A tyrosine on one of the target's helices was the landmark of this site, an aromatic ring among acidic side chains. The target was an archease domain-containing protein from Streptomyces, and the binder was a helical minibinder of 94 residues. All structures and binding effects described here were predicted by computation, not measured.

Target sequence: MHPEGAATRHGGVPRGGHRGVPHTADLRVEAWAPTREECLAHAVRGVCESFLDLTGAARVRTRDVVIRADSDADLLVGLLDEIVYWLDTADEVPVDVELAPVPEGLRAGLHMADASSLPVTGAAPKAVTLHDLDISHRPEGWTCSVTLDV

Starting binder: DIREYLSKRYGMSDEEIYELYKHLKRVRDIYIREHGEDELNSEEFKELMAKLATRLLISEGRLSPEQRKFLKENPDKVYEIVKELFEVFEKLEQ

Predicted starting complex, target first:
């Protein structure tokens, strides 16, 4: 393990010292699509695939919800909050989503699988707080990016 | 107030503290959607908030191993932090 800053974490920042930096594999999910809703759906799938193998996942239920938000970035955060919420409260992850715009945000059909039924391939997201989140509309389509802190 | 406590004890910036509040509020809103506002007094809700807040504090703050253990072992005290965050920020948003 080699620190980026060559510092050992031990109570401070000494002159001429060293520091341990958390061994974080910054896991970046990038998505793109012709529409916002498709881009958001790809972002959700990308996050779930970052820690689970979704191949052949069995859908055990569909949860139909409305994500309320005033901005595209808040819609993305809201969808990621759903992932953490259902994982924490029901041990479920959305292995597929169907999204449609509504006046107050997005209507989301979340197609859930039992998380314990899927092979683990990475660390689950610790929190809904994600670094470097972006969602942009360009002439060629939509892009999303999130960096997971695992 | 709780913001000063989190800043001094856990090294959190004002922005990080506000982001913590926003995430907790969004999860509370999901809980209300699923269970109704009357269920905010339930032990299930309190346990969910304490679990989430503990993970968020550990992820965003600058905590020693002893501080991380304390939060994990004291969910009732973590929930008091959550309540104080809601009180402070909801008054500011009014």
């Amino acid at each position: 393990m080699h620190p980026e800053g060559a510092a050992t974490r031990h109570g401070g920042v000494p002159r001429g010292g060293h520091r341990g930096v958390p061994h974080t594999a910054d896991l970046r999910v990038e998505a793109w699509a012709p529409t916002r809703e498709e881009c958001l759906a790809h972002a959700v799938r990308g996050v779930c695939e970052s820690f689970l193998d979704l191949t052949g996942a069995a859908r055990v239920r569909t949860r139909d919800v409305v994500i309320r938000a005033d901005s595209d970035a808040d819609l993305l955060v809201g969808l990621l909050d759903e992932i953490v919420y259902w994982l924490d409260t029901a041990d479920e992850v959305p292995v597929d989503v169907e999204l449609a715009p509504v006046p107050e945000g997005l209507r989301a059909g979340l197609h859930m699988a039992d998380a314990s039924s899927l092979p683990v391939t990475g660390a689950a997201p610790k929190a809904v707080t994600l670094h470097d989140l972006d969602i942009s509309h360009r002439p060629e389509g939509w892009t999303c990016s999130v960096t997971l802190d695992v | 107030d709780i913001r000063e406590y989190l800043s001094k004890r856990y090294g959190m910036s004002d922005e990080e503290i506000y982001e913590l509040y926003k995430h907790l509020k969004r999860v509370r809103d999901i809980y209300i959607r699923e269970h109704g506002e009357d269920e905010l007094n339930s032990e299930e809700f309190k346990e969910l908030m304490a679990k989430l807040a503990t993970r968020l504090l550990i992820s965003e703050g600058r905590l020693s191993p002893e501080q991380r253990k304390f939060l994990k072992e004291n969910p009732d005290k973590v929930y008091e932090i959550v309540k104080e965050l809601f009180e402070v920020f909801e008054k500011l948003e009014q």

That tyrosine, target Tyr85, lay near Asp81, Glu82 and Asp88, and the site extended to a strand and loop running from Lys126 to Leu130. The binder met this surface with its second and third helices. Each mutant was made from, and compared with, the best design so far, called the parent.

## Mutant 1: K8E

Binder Lys8, in helix 1, had no persistent contact with the target. Changing it to glutamate was predicted to be neutral, and the parent was kept. Glu8 made no lasting contact either, so the charge reversal probably lay too far from the interface to matter.

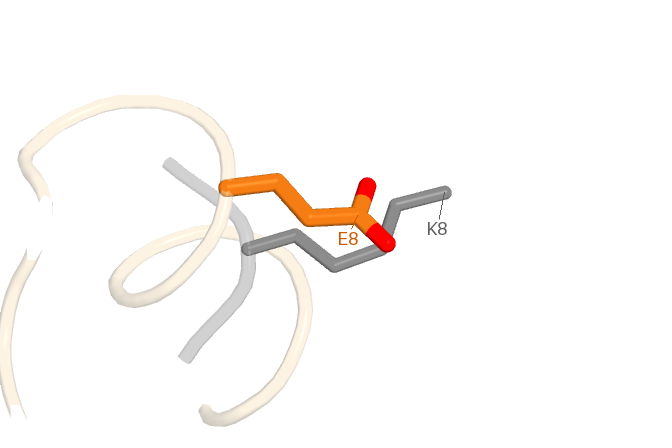
K8E, with the old side chain in gray and the new one in orange; target residues, blue in the close-ups, are too distant to appear here. The close-ups each come from a single predicted structure, whose polar contacts are dashed; only those that persist from model to model count as bonds in the text.

## Mutant 2: I30L, R55L

Binder Ile30, in helix 2, lay against target Asp81, Glu82 and Tyr85. Arg55, in helix 3, formed a salt bridge with target Asp88, rested on Lys126 and hydrogen-bonded to its backbone. The modelled interaction became far weaker, and the mutant was discarded.

Leu30 lost Asp81, while Leu55 made only packing contacts, with target Lys126 and Ala127. The binder shifted, bringing its Glu19 near the like-charged target Asp74 and breaking the hydrogen bond from its Ser59 to target Asp149. Either substitution could have unseated it.

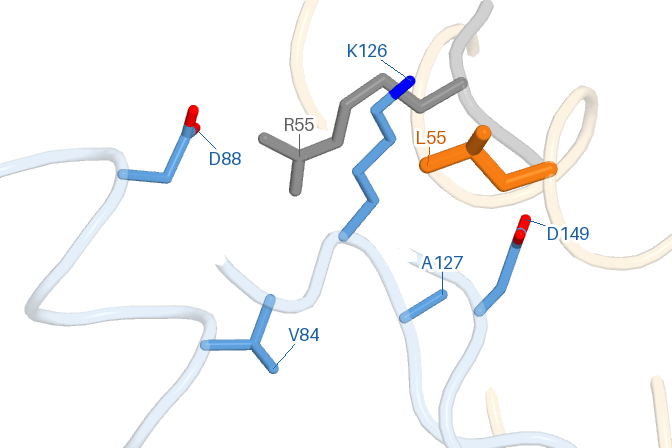
R55L beside target Asp88, Lys126 and Ala127.

## Mutant 3: R26V, I30L, L48F

In helix 2, binder Arg26 lay on target Val77 and paired with Asp81, and Ile30 touched Asp81, Glu82 and Tyr85. Leu48, in helix 3, covered target Tyr85 and Thr89. Together the substitutions were predicted to be strongly deleterious, so the parent stood.

Val26 only grazed target Gly78 and Asp81, Leu30 again lost Asp81, and Phe48 lost Thr89. I30L was common to both poor mutants, suggesting that isoleucine's shape fitted better, although it was never tested alone.

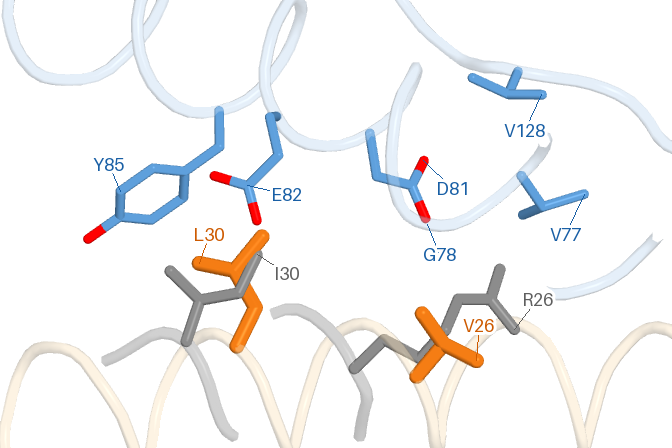
R26V and I30L facing target Gly78, Asp81, Glu82 and Tyr85.

## Mutant 4: E19M, R55N, E60Y

Binder Glu19, in helix 2, had no stable contact. In helix 3, Arg55 engaged target Asp88 and Lys126, and Glu60 brushed Thr129. The modelled interaction grew stronger, and this mutant became the parent.

Met19 reached target Leu130, Tyr60 settled on Thr129, and Asn55 stayed against Lys126 without the Asp88 salt bridge. The pose shifted, and binder Arg26 gained a hydrogen bond to the backbone of target Arg68. Trading two carboxylates for groups able to cover the loop may have helped, but the individual contributions were unresolved.

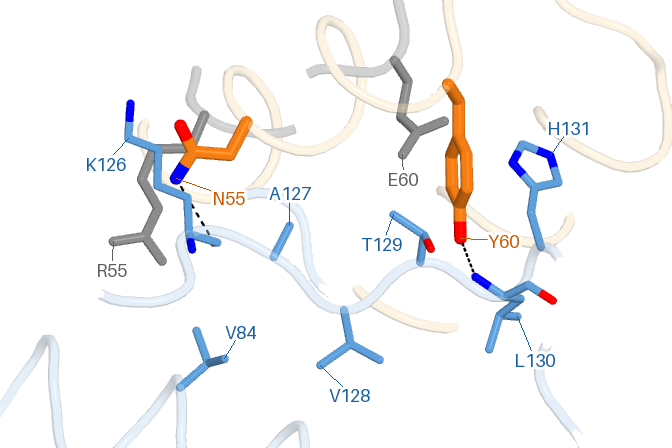
R55N and E60Y along target Lys126 to His131.

## Mutant 5: E34F, Y60F

Binder Glu34, in helix 2, rested on target Trp86, and Tyr60 on Thr129. Placing phenylalanine at both positions was predicted to be highly deleterious, and neither change was kept. Phe34 still touched Trp86, and Phe60 touched both Thr129 and Leu130, so the contacts did not explain the loss.

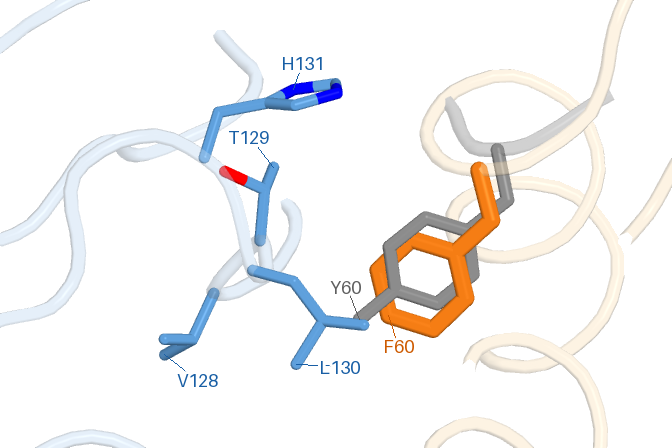
Y60F beside target Thr129 and Leu130.

## Mutant 6: R33E

Binder Arg33, in helix 2, lay across target Val65 and formed a salt bridge with Glu82. With glutamate there, the modelled interaction weakened, and the parent was retained. Glu33 held neither contact, probably because it was too short for Val65 and was repelled by Glu82.

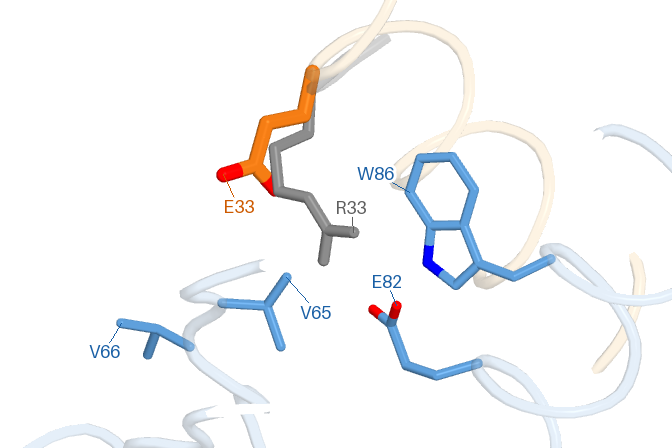
R33E near target Val65 and Glu82.

## Mutant 7: R33K

Lysine was next tried in place of binder Arg33, the partner of target Val65 and Glu82. This substitution was predicted to be deleterious and was dropped. Lys33 merely skimmed target Asp64 and Val65 and made no salt bridge. Positive charge alone was apparently insufficient, and arginine's reach and flat guanidinium group seemed to matter.

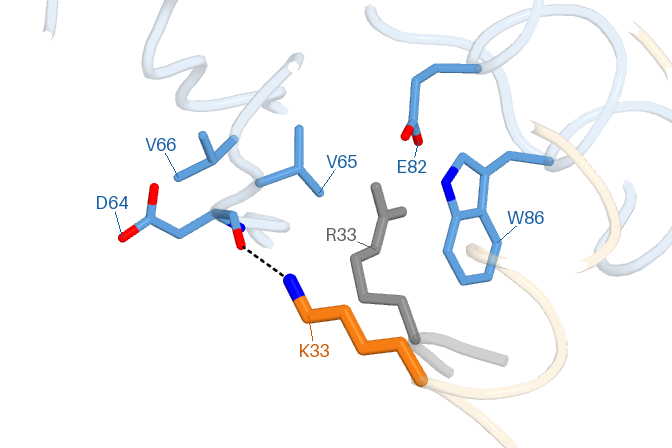
R33K near target Asp64, Val65 and Glu82.

## Mutant 8: Y31F, Y60F

Binder Tyr31, in helix 2, touched target Tyr85, and Tyr60 touched Thr129. Removing both hydroxyls left the modelled interaction about the same, and the parent stayed.

Phe31 kept Tyr85, and Phe60 covered Thr129 and Leu130, so the rings appeared sufficient. Tolerance of Y60F here pointed to E34F as the likely cause of the loss in mutant 5.

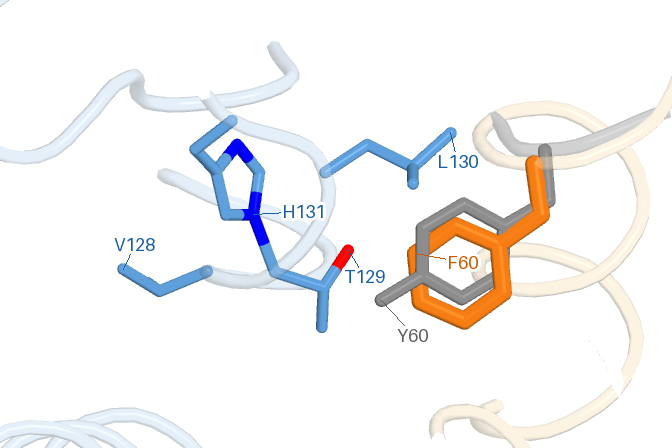
Y60F against the target segment from Val128 to His131.

## Mutant 9: R26K, L56E

Binder Arg26 paired with target Asp81, lay on Gly78 and hydrogen-bonded to the Arg68 backbone. Leu56, in helix 3, touched target Ala127. The pair was predicted to be deleterious and was not adopted.

Lys26 kept the backbone bond but left Asp81 for target Asp74, while Glu56 remained against Ala127. Leaving Asp81 or putting a charge on a nonpolar contact could each have been costly.

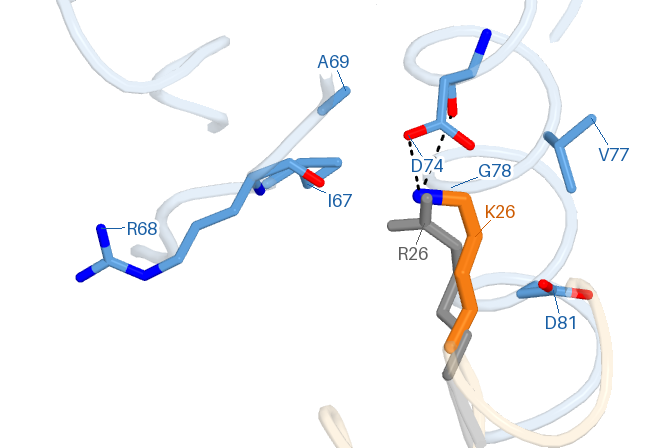
R26K among target Arg68, Asp74, Val77, Gly78 and Asp81.

## Mutant 10: M19Y, R26N

Binder Met19 rested on target Leu130, and Arg26 contacted Arg68, Gly78 and Asp81. These substitutions were predicted to be beneficial, and both were carried forward in a new parent.

Tyr19 retained Leu130, and Asn26 lay against Asp81 and hydrogen-bonded to it. A salt bridge from position 26 was evidently dispensable. The broader ring or the compact polar side chain may have fitted better, but the two were not separated.

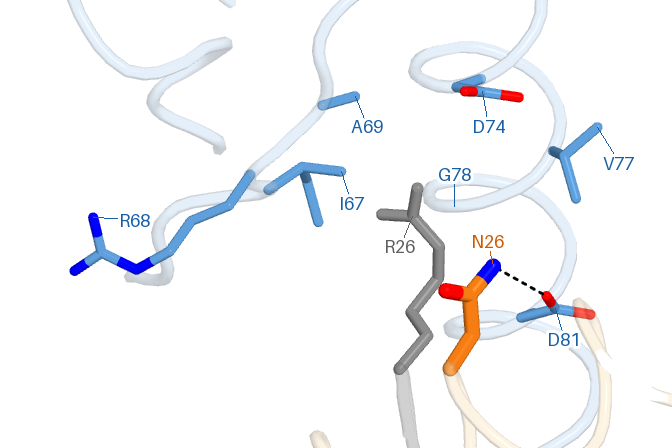
R26N near target Val77, Gly78 and Asp81.

## Mutant 11: Y19R, Y31N, L56M

Binder Tyr19, Tyr31 and Leu56 touched target Leu130, Tyr85 and Ala127, respectively. Replacing all three had little effect on the modelled interaction, and the parent was unchanged.

Arg19 lost its hold on the target, Asn31 hydrogen-bonded to Tyr85, and Met56 kept Ala127. Binder His23 now reached target Leu130, perhaps making up for the missing ring.

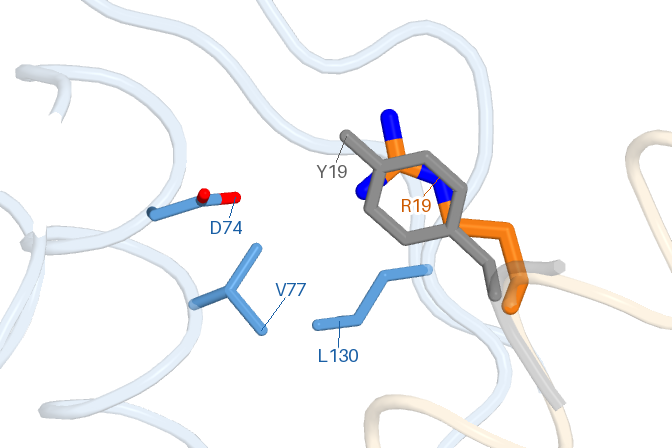
Y19R with target Asp74, Val77 and Leu130.

## Mutant 12: Y31F

Binder Tyr31, which lay against target Tyr85, was now changed on its own. The substitution was predicted to be neutral and was not retained. Phe31 preserved the contact, and binder Glu34 also met Tyr85. As in mutant 8, the hydroxyl seemed to contribute little.

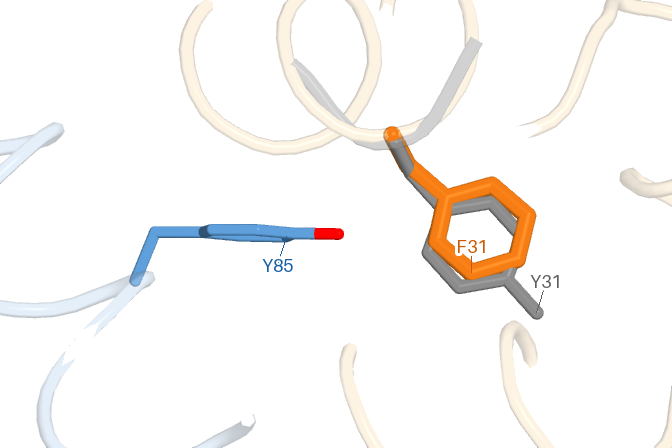
Y31F beside target Tyr85.

## Mutant 13: I30H, L56G, R68L

Binder Ile30 sat on target Glu82 and Tyr85, and Leu56 on Ala127. The binder's own Arg68, in helix 4, had no regular target contact. The modelled interaction was much weaker, and the mutant was rejected.

No reliable binding arrangement emerged, so new contacts could not be assigned. Histidine may have fitted poorly beside Tyr85, or glycine may have destabilized helix 3.

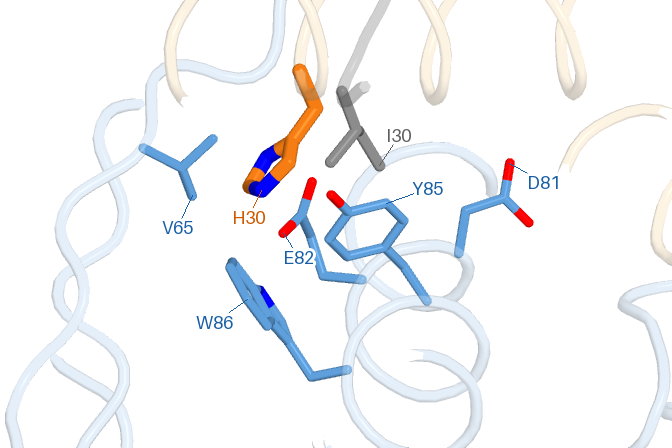
I30H with target Asp81, Glu82, Tyr85 and Trp86.

## Mutant 14: L56I

Binder Leu56, the neighbor of target Ala127, was exchanged for its isomer. The predicted effect was neutral, and leucine stayed. Ile56 made only glancing contact with Ala127, and binder His23 stopped packing against target Val128. Close packing at position 56 therefore seemed of minor importance.

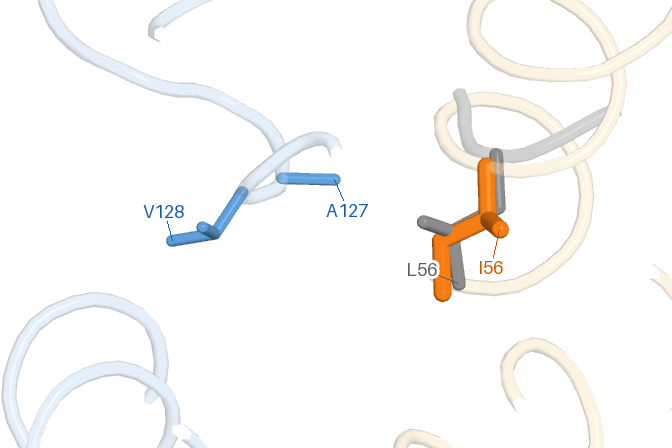
L56I near target Ala127 and Val128.

## Mutant 15: Y19D, E34I, Y60H

Binder Tyr19 touched target Leu130, and Glu34 touched Trp86. Tyr60 lay on Thr129 and hydrogen-bonded to the Val128 backbone. The combination was predicted to be severely deleterious, leaving the parent in place.

Each new side chain kept its packing partner, but the Val128 bond disappeared, as did one from binder His35 to target Tyr85. Asp19 returned negative charge to the vicinity of target Asp74, and Ile34 echoed the hydrophobic replacement in mutant 5. Either might have contributed.

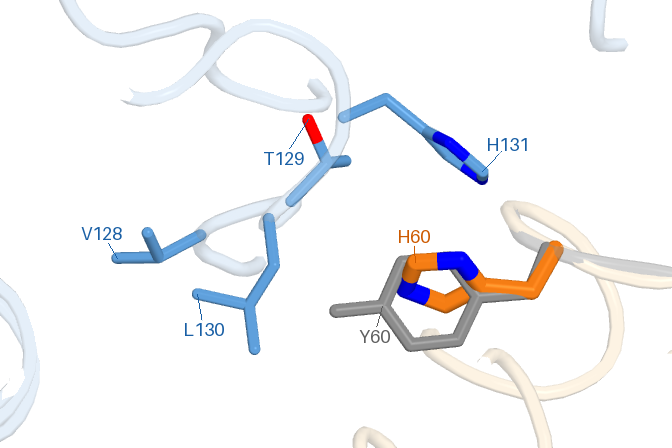
Y60H beside target Val128, Thr129 and Leu130.

## Mutant 16: H23W, E34I, L52S

Binder His23, in helix 2, sat among target Val77, Asp81 and Val128 and hydrogen-bonded to Asp81. Glu34 touched target Trp86, and Leu52, in helix 3, grazed Lys126. The modelled interaction weakened sharply, and the substitutions were abandoned.

The binder could not be placed with confidence. Tryptophan may have been too large for the histidine's niche, though the loss of Glu34 or Leu52 could also have been responsible.

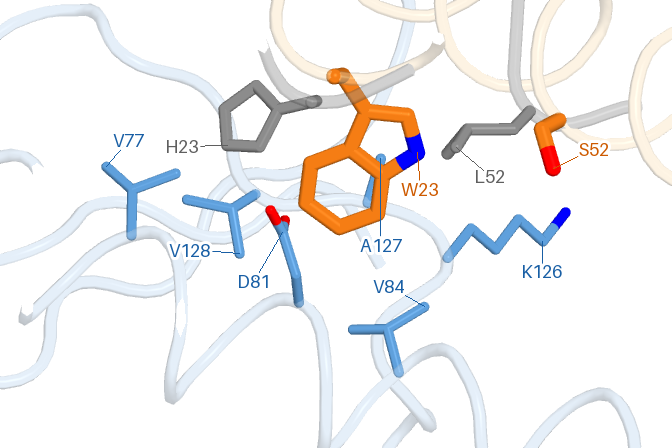
H23W and L52S with target Val77, Asp81, Lys126 and Val128.

## Mutant 17: V27F

Binder Val27, in helix 2, touched only target Tyr85. Phenylalanine at this position was predicted to be beneficial, and the mutant became the parent.

Phe27 spanned target Asp81, Val84 and Tyr85, probably filling space that valine had left empty. Binder Glu34 gained a salt bridge with target Arg63, Tyr19 reached Leu133, and Leu52 met Asp88. The binder's His35 and Leu56 lost their contacts with target Tyr85 and Ala127, respectively.

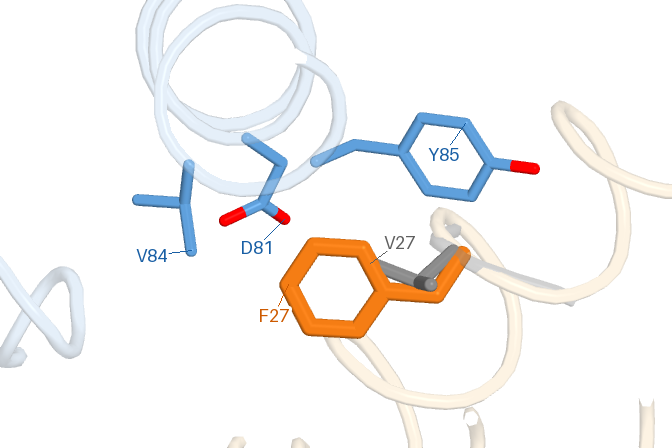
V27F against target Asp81, Val84 and Tyr85.

## Mutant 18: N26T

Binder Asn26 lay against target Asp81 and hydrogen-bonded to it. With threonine, the modelled interaction was essentially unchanged, and asparagine was kept. Thr26 still touched Asp81 without the hydrogen bond, and binder Tyr19 lost target Leu133. Neither lost contact appeared essential.

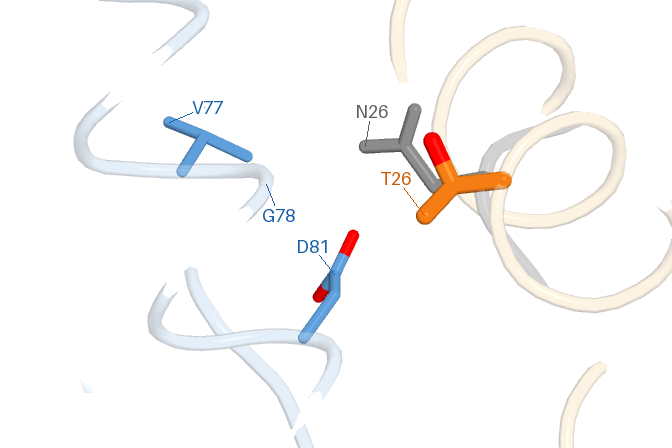
N26T near target Val77, Gly78 and Asp81.

## What the predictions favored

The best design was mutant 17, which carried E19Y, R26N, V27F, R55N and E60Y. Its interface was modelled with confidence, and its predicted interaction was far stronger than that of the starting binder.

Final binder: DIREYLSKRYGMSDEEIYYLYKHLKNFRDIYIREHGEDELNSEEFKELMAKLATNLLISYGRLSPEQRKFLKENPDKVYEIVKELFEVFEKLEQ

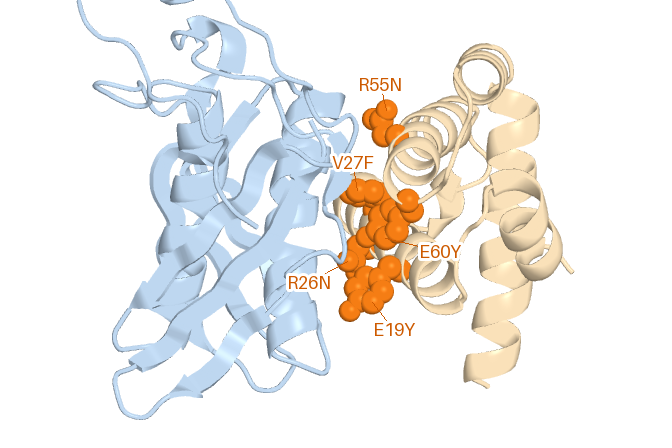
The final complex, with the target in pale blue, the binder in pale orange and the side chains that differ from the start as orange spheres.

The predictions favored hydrophobic coverage of target Tyr85 by binder Phe27, Ile30 and Leu48. Only the gain from Phe27 was shown by a single substitution. Around this core, they favored polar partners for the target's charges: binder Lys22 for Asp74, His23 and a small polar residue at 26 for Asp81, Arg33 for Glu82, Glu34 for Arg63, and Lys51 for Asp88. The evidence was clearest for Arg33, which even lysine could not replace.

At the target's Thr129 and Leu130, the best design placed tyrosines from positions 19 and 60, although arginine at 19 and phenylalanine at 60 were tolerated in combinations. Asparagine sufficed at 55, position 31 accepted several side chains, and 56 accepted leucine, isoleucine or methionine.

The predictions argued against replacing Arg33, Ile30 or Glu34, the last especially with a hydrophobic residue. Tryptophan at 23, acidic residues at 19 or 56, and glycine at 56 were also suspect. Apart from Arg33, these cautions rested on mutants with several substitutions and were correspondingly less certain.